# Mutating a minibinder against a bacterial EVE domain

The target is a bacterial EVE domain-containing protein, and the sequence used may be just one domain of it.

Target sequence: MQVNHELPANAIEKMYTDASQRIWLVKFAPFRTSWNDIVRRGTFTLRGVRNPQARNNLASMKIDDLVLYYHSQQELAVVGIMKVTKEAYPDPTSSDTQWLTCDFRPILTLPRPVTLAEIKETPELANLPLVKQPRLAVMFMSLAEATNS

Starting minibinder, 63 residues: MSRRFRRRRRYELEFPASASPDNLRILTRFLSVPPRDGETVRVRLERRNGRWVLTLIVERRRQ

Structure prediction before any mutation:
Amino acid sequence: MQVNHELPANAIEKMYTDASQRIWLVKFAPFRTSWNDIVRRGTFTLRGVRNPQARNNLASMKIDDLVLYYHSQQELAVVGIMKVTKEAYPDPTSSDTQWLTCDFRPILTLPRPVTLAEIKETPELANLPLVKQPRLAVMFMSLAEATNS
Amino acid sequence: MSRRFRRRRRYELEFPASASPDNLRILTRFLSVPPRDGETVRVRLERRNGRWVLTLIVERRRQ
Repeated sequence: MQVNHELPANAIEKMYTDASQRIWLVKFAPFRTSWNDIVRRGTFTLRGVRNPQARNNLASMKIDDLVLYYHSQQELAVVGIMKVTKEAYPDPTSSDTQWLTCDFRPILTLPRPVTLAEIKETPELANLPLVKQPRLAVMFMSLAEATNS
Repeated sequence: MSRRFRRRRRYELEFPASASPDNLRILTRFLSVPPRDGETVRVRLERRNGRWVLTLIVERRRQ
């Protein structure tokens, strides 16, 4: 064994996933919950979603799906990656059960934030809903499509 | 000075062979954002044992 690679708290675990794993992006205000708060706690629950498209996206998330965390408001940047740990359930901050949340855990801190400005200037990323639907807080970034489907 | 410690962190994500190359490329782009001063970042996407493996290596600059 050459070098013992110790994993820090924000290191990626080596994970086997199924063919249906998806990648999502979630926007949240860092003054409410920053990425550093999520890493420190080891968990995150996305509360306060009140847009039907975002709610439907949360309802589609599956355990172990990957989720990019985007700091809205002040930073305007993707800062880390989470995994879904609990599939959608009623948001306890609402008496209306149609509004949903999920639970997540952090798995990787980006080496540095990827800003919205950089994303707009990157051809592979410029057509993402992050750029084209600025009010959408939860969006799908397809990881894999079953080619036989 | 002689105490120029190099910290190397290695991160791996594995995906099934059916994973979309375009989606994996998007994720690779997010992970390959240029590092802050004093760091280098390398990102690889490769096939290993019938799966895609995305590797991120972050090292602190020596000197």

The site is a largely hydrophobic surface that includes target I23, L66, L68, V78, L125 and M141, bordered by L108 and the P111–V114 loop. The binder meets it with a helix, the following loop and its strands. All structures and outcomes here come from model predictions, not experiments.

## 1. F15→D

Binder F15, on the first strand, rests against target L66. What is modeled here is F15→D, and it appears to impair binding. No reliable placement emerges for the variant, plausibly because a charged carboxylate is a poor substitute for an aromatic ring beside leucine.

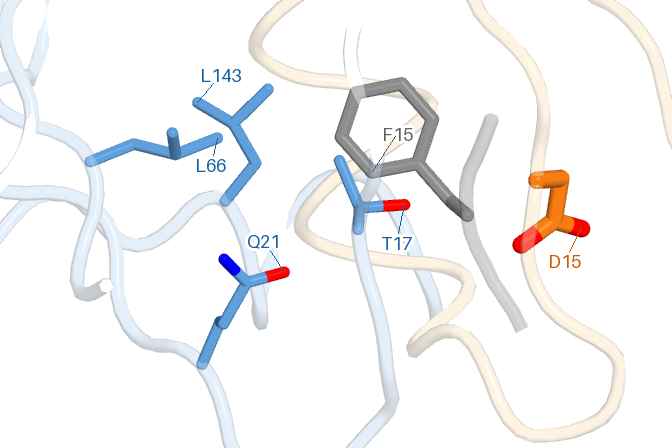
F15→D near target T17, Q21, L66 and L143, with the old side chain gray, the new one orange and target residues blue. Here and below, any dashes link polar atoms that lie close in one sampled model; some don't hold up in repeat predictions, and the text doesn't count them.

## 2. L27→I

Binder L27, in the helix, contacts target I23. The predicted effect of L27→I on binding is about nil. Isoleucine keeps that hydrophobic contact, although the binder settles into a different position. The mutation is not kept.

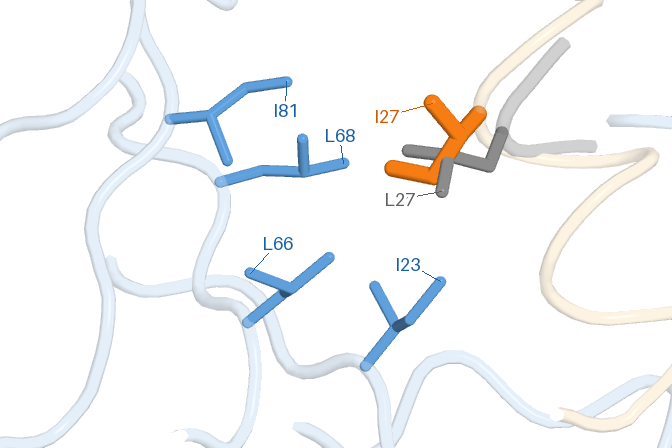
L27→I with target I23, L66, L68 and I81.

## 3. V33→F

Binder V33, in the loop after the helix, lies against target R112 and V114. In the prediction, V33→F appears to boost binding greatly. The ring retains V114 and reaches E118, T122 and L125, probably covering surface that valine is too short to reach. This becomes the best design so far.

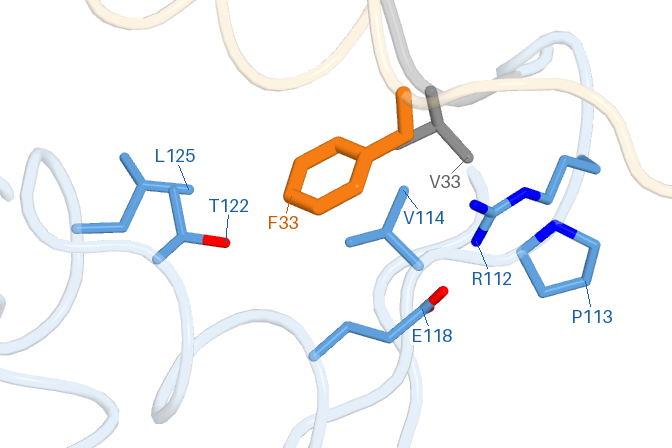
V33→F with target R112, V114, E118, T122 and L125.

## 4. Y11→I, R29→M, L31→H, R51→K

Binder Y11 contacts target L7, A11 and L108. In the helix, R29 meets target T122 and L125 and forms a salt bridge with E124, while L31 meets L108 and L110. Binder R51 has no lasting contact.

Together, these mutations render the binder less potent in the model. Binder I11 loses its contacts, M29 keeps only target L125, H31 meets P8, L108 and P111, and K51 stays free. The binder moves, and its L56 leaves target L108 and P111. The lost salt bridge and a more polar residue at 31 may both contribute, but neither is isolated.

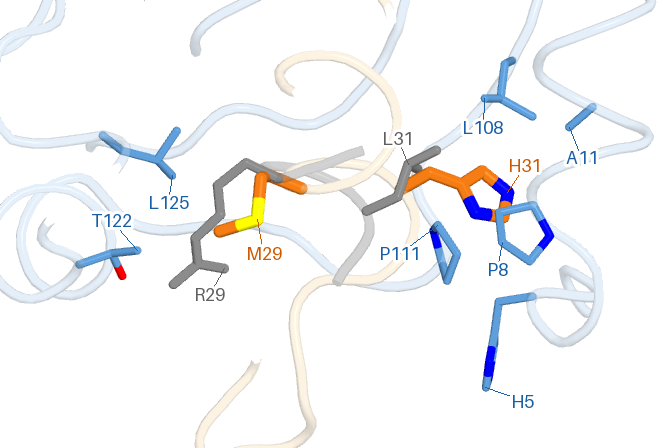
L31→H and R29→M with target P8, L108, P111, T122 and L125.

## 5. F5→Y

Binder F5, in the N-terminal loop, has no consistent contact with the target. With F5→Y, predicted binding holds steady. The added hydroxyl finds no partner, and the mutation is set aside.

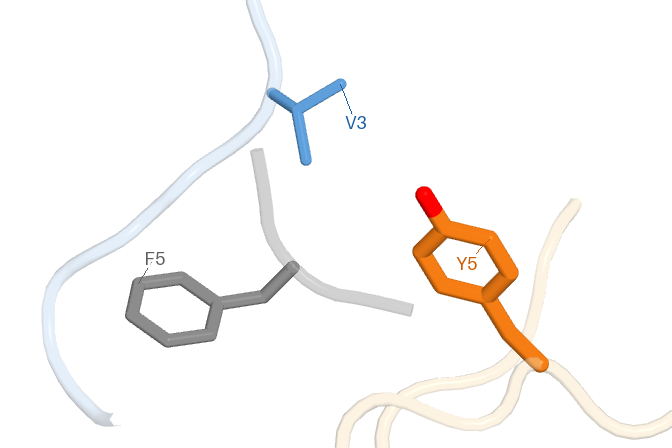
F5→Y near target V3, with the old binder overlaid on the new pose.

## 6. L31→N

Binder L31 sits against target L108 and L110. In the L31→N variant, predicted recognition of the target is poorer than in the best design so far. Asparagine only grazes these leucines, I81 and P111. Its amide probably suits this nonpolar surface badly, which also fits the earlier variant containing histidine here.

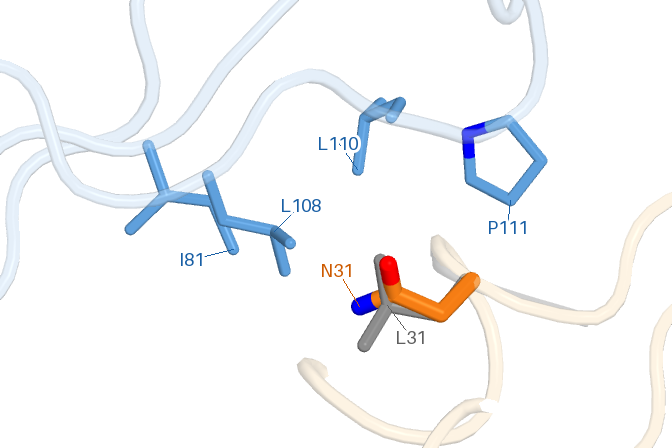
L31→N with target I81, L108, L110 and P111.

## 7. R9→K, E12→K, P34→L, E39→D

Binder E12 makes a backbone-to-backbone hydrogen bond with target E13, and loop residue P34 bonds to R112 through the backbone. Binder R9 and E39 only brush target E6 and P111, respectively.

Modeled together, these mutations appear to impair binding severely, leaving no trustworthy pose. Reversing the charge at 12 or losing proline's rigidity could be responsible, but the effects cannot be separated.

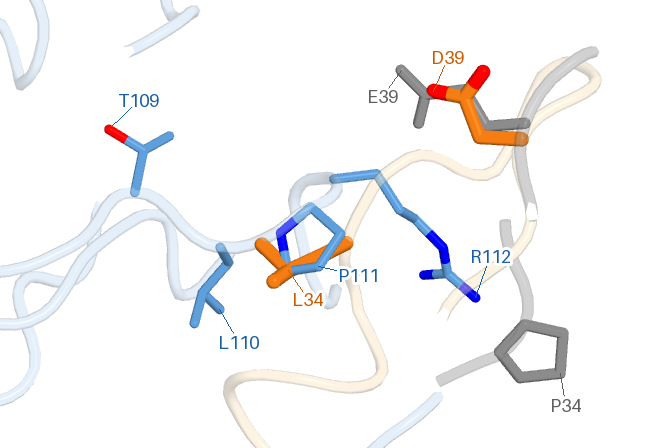
P34→L and E39→D near target T109–R112, with the variant overlaid on the earlier design's pose.

## 8. M1→Q, E12→Q, P34→I, R36→H

Binder E12 and P34 make the backbone bonds just described, R36 grazes target R112, and M1 is free. For this set of mutations, predicted binding goes sharply downward.

The binder repositions, its Q12 loses the bond to target E13, and its L56 leaves target L108. Binder I34 retains the bond to R112, H36 still grazes it, and Q1 remains free. Variants 7 and 8 both replace E12 and P34, casting suspicion on those positions without singling out either.

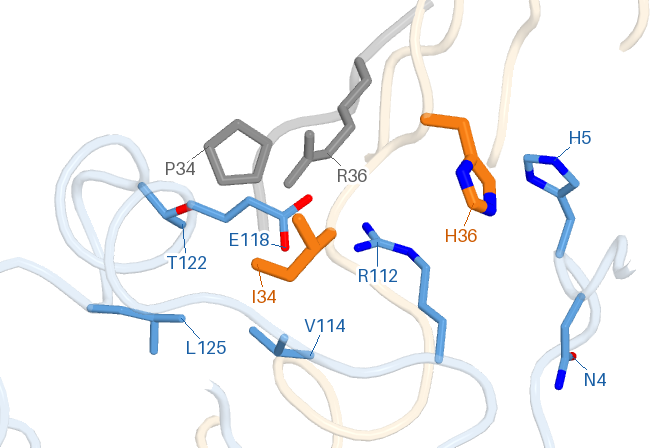
R36→H and P34→I near target R112, V114 and E118, with the old binder overlaid on the new pose.

## 9. M1→Q

Binder M1 has no regular partner on the target. Computationally, M1→Q alone appears to be neutral. Glutamine also stays free, so it is unlikely to explain the previous loss. It is not kept.

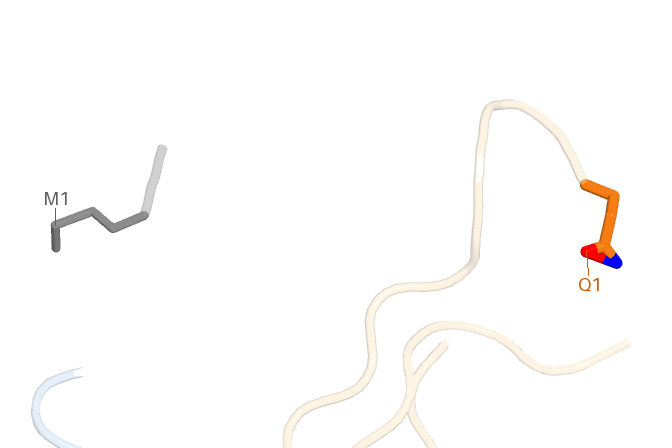
M1→Q, with the old binder overlaid on the new pose and no target residue close enough to draw.

## 10. S18→L

Binder S18, in the loop before the helix, lightly touches target T17, D18 and A19. S18→L renders the binder far less potent in the prediction. Leucine merely brushes A19. These faint contacts do not explain so large a loss; the loop may need a small or polar residue to hold its shape.

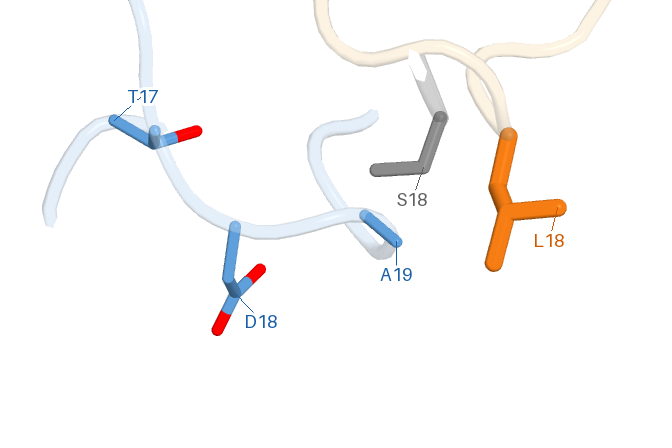
S18→L with target T17, D18 and A19.

## 11. N23→Q

Binder N23, in the helix, contacts target I23 and hydrogen-bonds to the backbone of Q21. With N23→Q, predicted binding improves.

Glutamine lies against target R22, I23, F140 and M141 and bonds to the backbones of I23 and M141. Its extra methylene probably lets the amide bridge these separate stretches of chain. The binder's first strand also gains contacts with target L7, I12 and M15, while its L31 loses L108. The best design so far now carries V33→F and N23→Q.

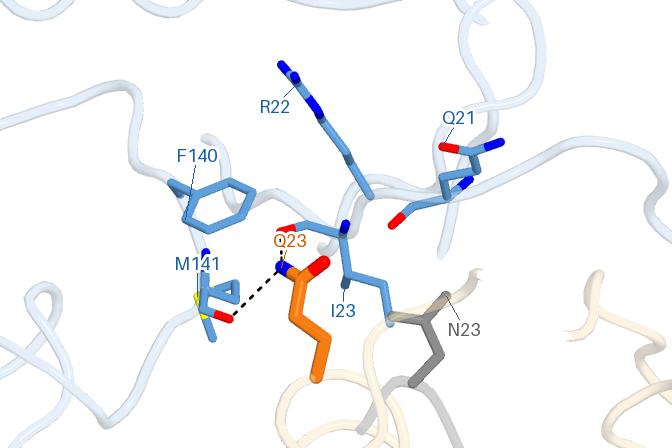
N23→Q with target Q21, R22, I23, F140 and M141.

## 12. Q23→S, R25→E, F33→A, R51→A

Binder Q23 bridges target I23 and M141, and F33 covers the patch around V114 and L125. Binder R25 is free, and R51 skims target T17 and D18.

In this variant, predicted recognition is far poorer than in the best design so far, and no dependable pose is found. Shortening both side chains that brought gains is the likely cause, though no mutation is isolated.

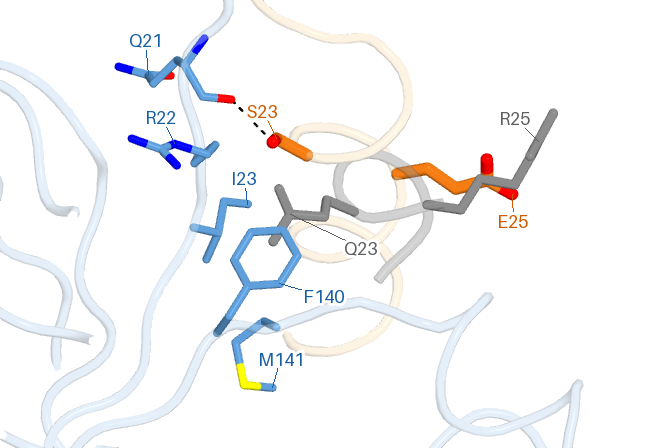
Q23→S and R25→E near target Q21, R22, I23, F140 and M141.

## 13. R8→K

Binder R8, on the first strand, brushes target N10, A11 and I12. When modeled, R8→K appears to leave binding unaffected. Lysine keeps the charge but loses those touches, and nearby binder contacts with target L7 and M15 lapse, suggesting they contribute little. R8 stays.

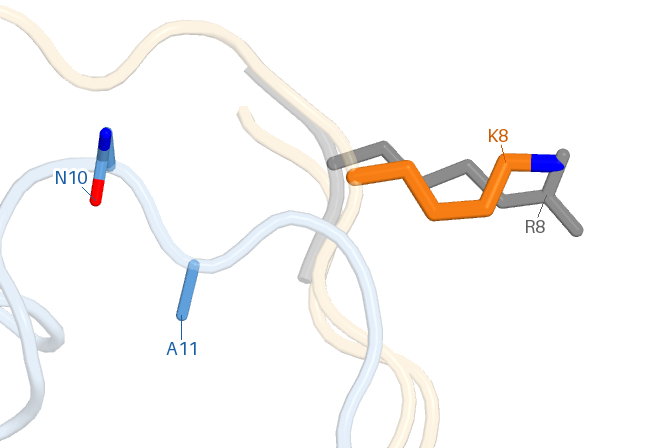
R8→K with target N10 and A11.

## 14. R7→Q

Binder R7, in the N-terminal loop, grazes target E6 and L7. R7→Q moves predicted binding in neither direction. Glutamine just reaches target H5 and E6, so the positive charge seems dispensable. The mutation is not carried forward.

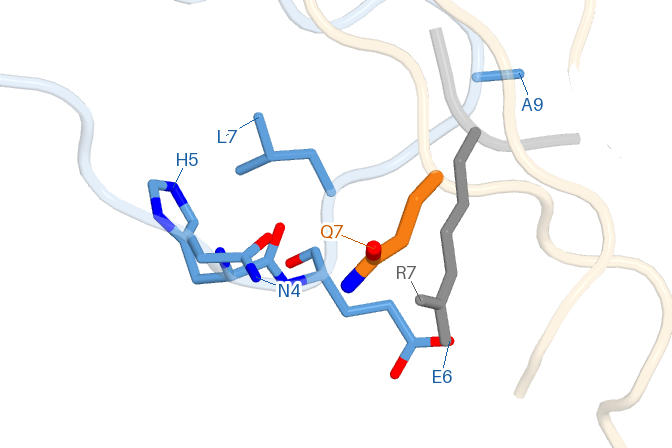
R7→Q with target H5, E6 and L7.

## 15. F5→Y, R6→A, D22→E, E39→R

Binder F5, helix residue D22 and loop residue E39 have no persistent contacts in the current design, and R6 brushes target N10. In the prediction, this combination appears to boost binding.

Binder E22 lies against target S142 and L143 and hydrogen-bonds to the L143 backbone. Binder R39 bonds to the backbone of target P111, and the unchanged R36 gains a salt bridge with target E118. Binder Y5 stays free and A6 grazes target A11. The longer reach at 22 and 39 is a plausible explanation, but neither is tested alone. All four mutations enter the best design so far.

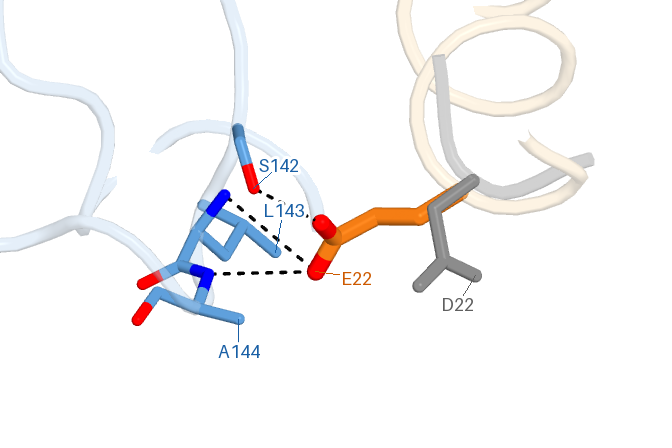
D22→E with target S142, L143 and A144.

## 16. R7→Y, R9→M, Y11→L, F30→T

Binder F30, in the helix, nestles among target L68, V78, V114, I119, L125, L128 and M141. Binder R7 grazes target P8, R9 meets E13, and Y11 meets M15 and L108.

These mutations together render the binder neither more nor less potent in the model. Binder T30 only skims the hydrophobic pocket and M9 makes faint contacts. Meanwhile, Y7 settles against target E6 and L7, L11 keeps tyrosine's partners, and binder P16 and P35 gain target Q21 and R112, respectively. Such gains may offset the missing ring, but the contacts do not settle this. The set is not kept.

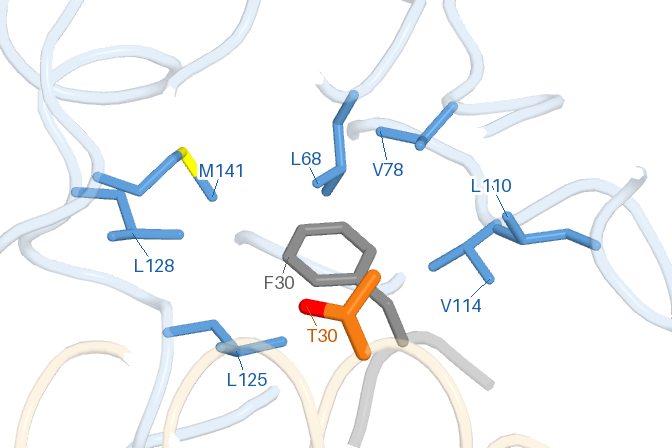
F30→T with target L68, V78, L110, V114, L125, L128 and M141.

## 17. R10→I

Binder R10, on the first strand, lies against target I12. With R10→I, predicted binding holds steady. Isoleucine keeps I12 and adds backbone hydrogen bonds with target E13 and M15, and binder E12 gains a salt bridge with target K14. A β-branched residue suits strand pairing, yet these contacts bring no clear benefit, and R10 stays.

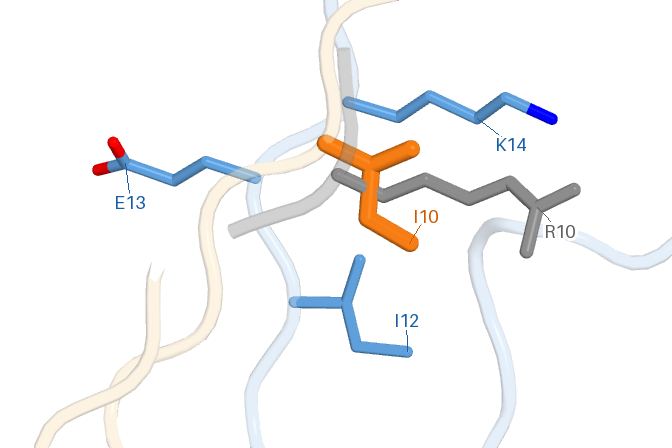
R10→I with target I12, E13 and K14.

## 18. L27→I

Binder L27 still contacts target I23, now in a design carrying the mutations from variants 3, 11 and 15. In this L27→I variant, predicted recognition is poorer than in the best design so far.

Isoleucine touches target L66 and I81 as well as I23, so lost contacts are not the explanation. The same mutation was neutral in variant 2, where the binder moved. Perhaps a more extensively anchored helix has less freedom to accommodate β-branching.

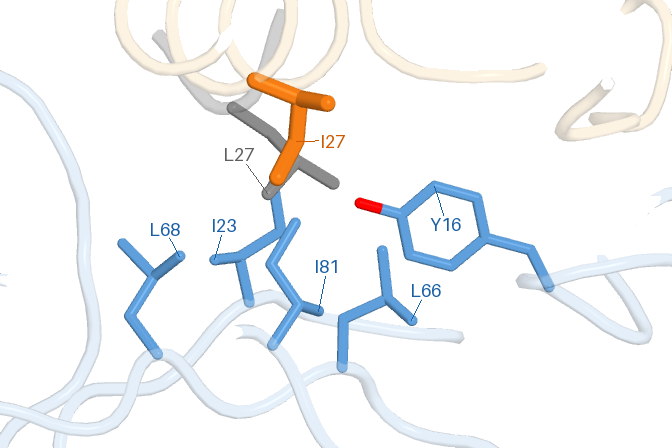
L27→I with target Y16, I23, L66, L68 and I81.

## 19. Y11→V

Binder Y11 rests against target M15 and L108. What is modeled here is Y11→V, and it appears to leave binding unaffected. Valine keeps both partners, as leucine did in variant 16, suggesting that the aromatic ring is unnecessary. The mutation is not adopted.

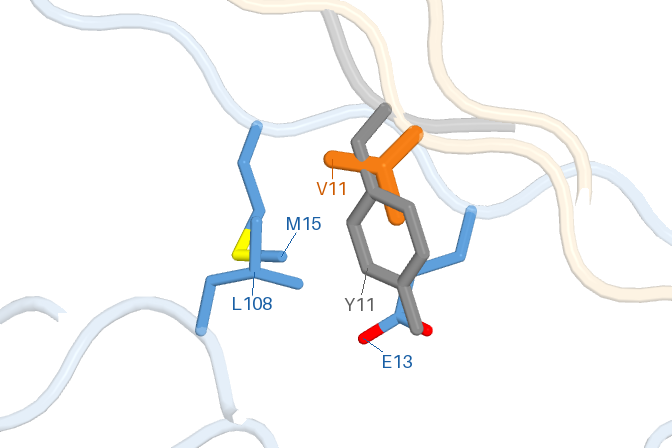
Y11→V with target E13, M15 and L108.

## The final design

The best design overall is variant 15, carrying F5→Y, R6→A, D22→E, N23→Q, V33→F and E39→R. Its interface is confidently modeled, and its predicted binding is far better than that of the starting design.

Final sequence: MSRRYARRRRYELEFPASASPEQLRILTRFLSFPPRDGRTVRVRLERRNGRWVLTLIVERRRQ

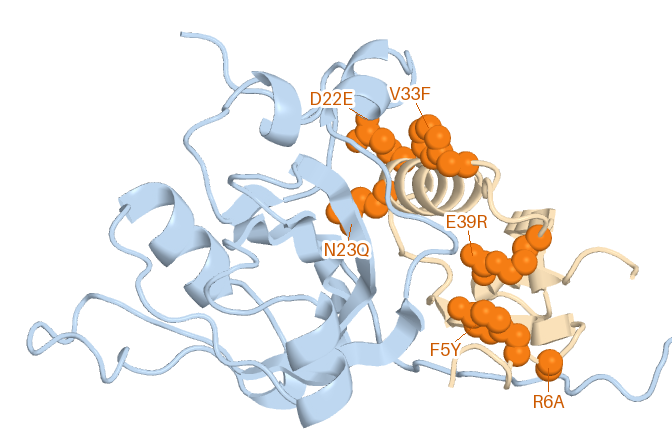
The final complex, with the target pale blue, the binder pale orange and side chains that differ from the start as orange spheres.

## What this target wants from a binder

The predictions favor hydrophobic coverage edged by polar side chains that reach the target's backbone. The clearest gains come from phenylalanine at binder position 33, against target V114, T122 and L125, and glutamine at 23, bonding to target I23 and M141. Binder E22 and R39 add bonds to target L143 and P111, though their support comes only from a combined variant.

The models also favor keeping binder F15 against target L66, L31 against L110, and leucine over isoleucine at 27. Binder F30 fills the central pocket, yet one combined variant tolerates threonine there, so its necessity is unproven. Position 11 accepts a smaller hydrophobic residue, and the single mutations at 1, 5, 7, 8 and 10 matter little.

The predictions disfavor aspartate at binder position 15, asparagine at 31 and leucine at 18. They also argue for caution in shortening Q23 and F33, replacing E12 and P34, or removing the salt bridge from R29 to target E124, though these changes appear only in groups. Extra contacts alone do not ensure better predicted binding.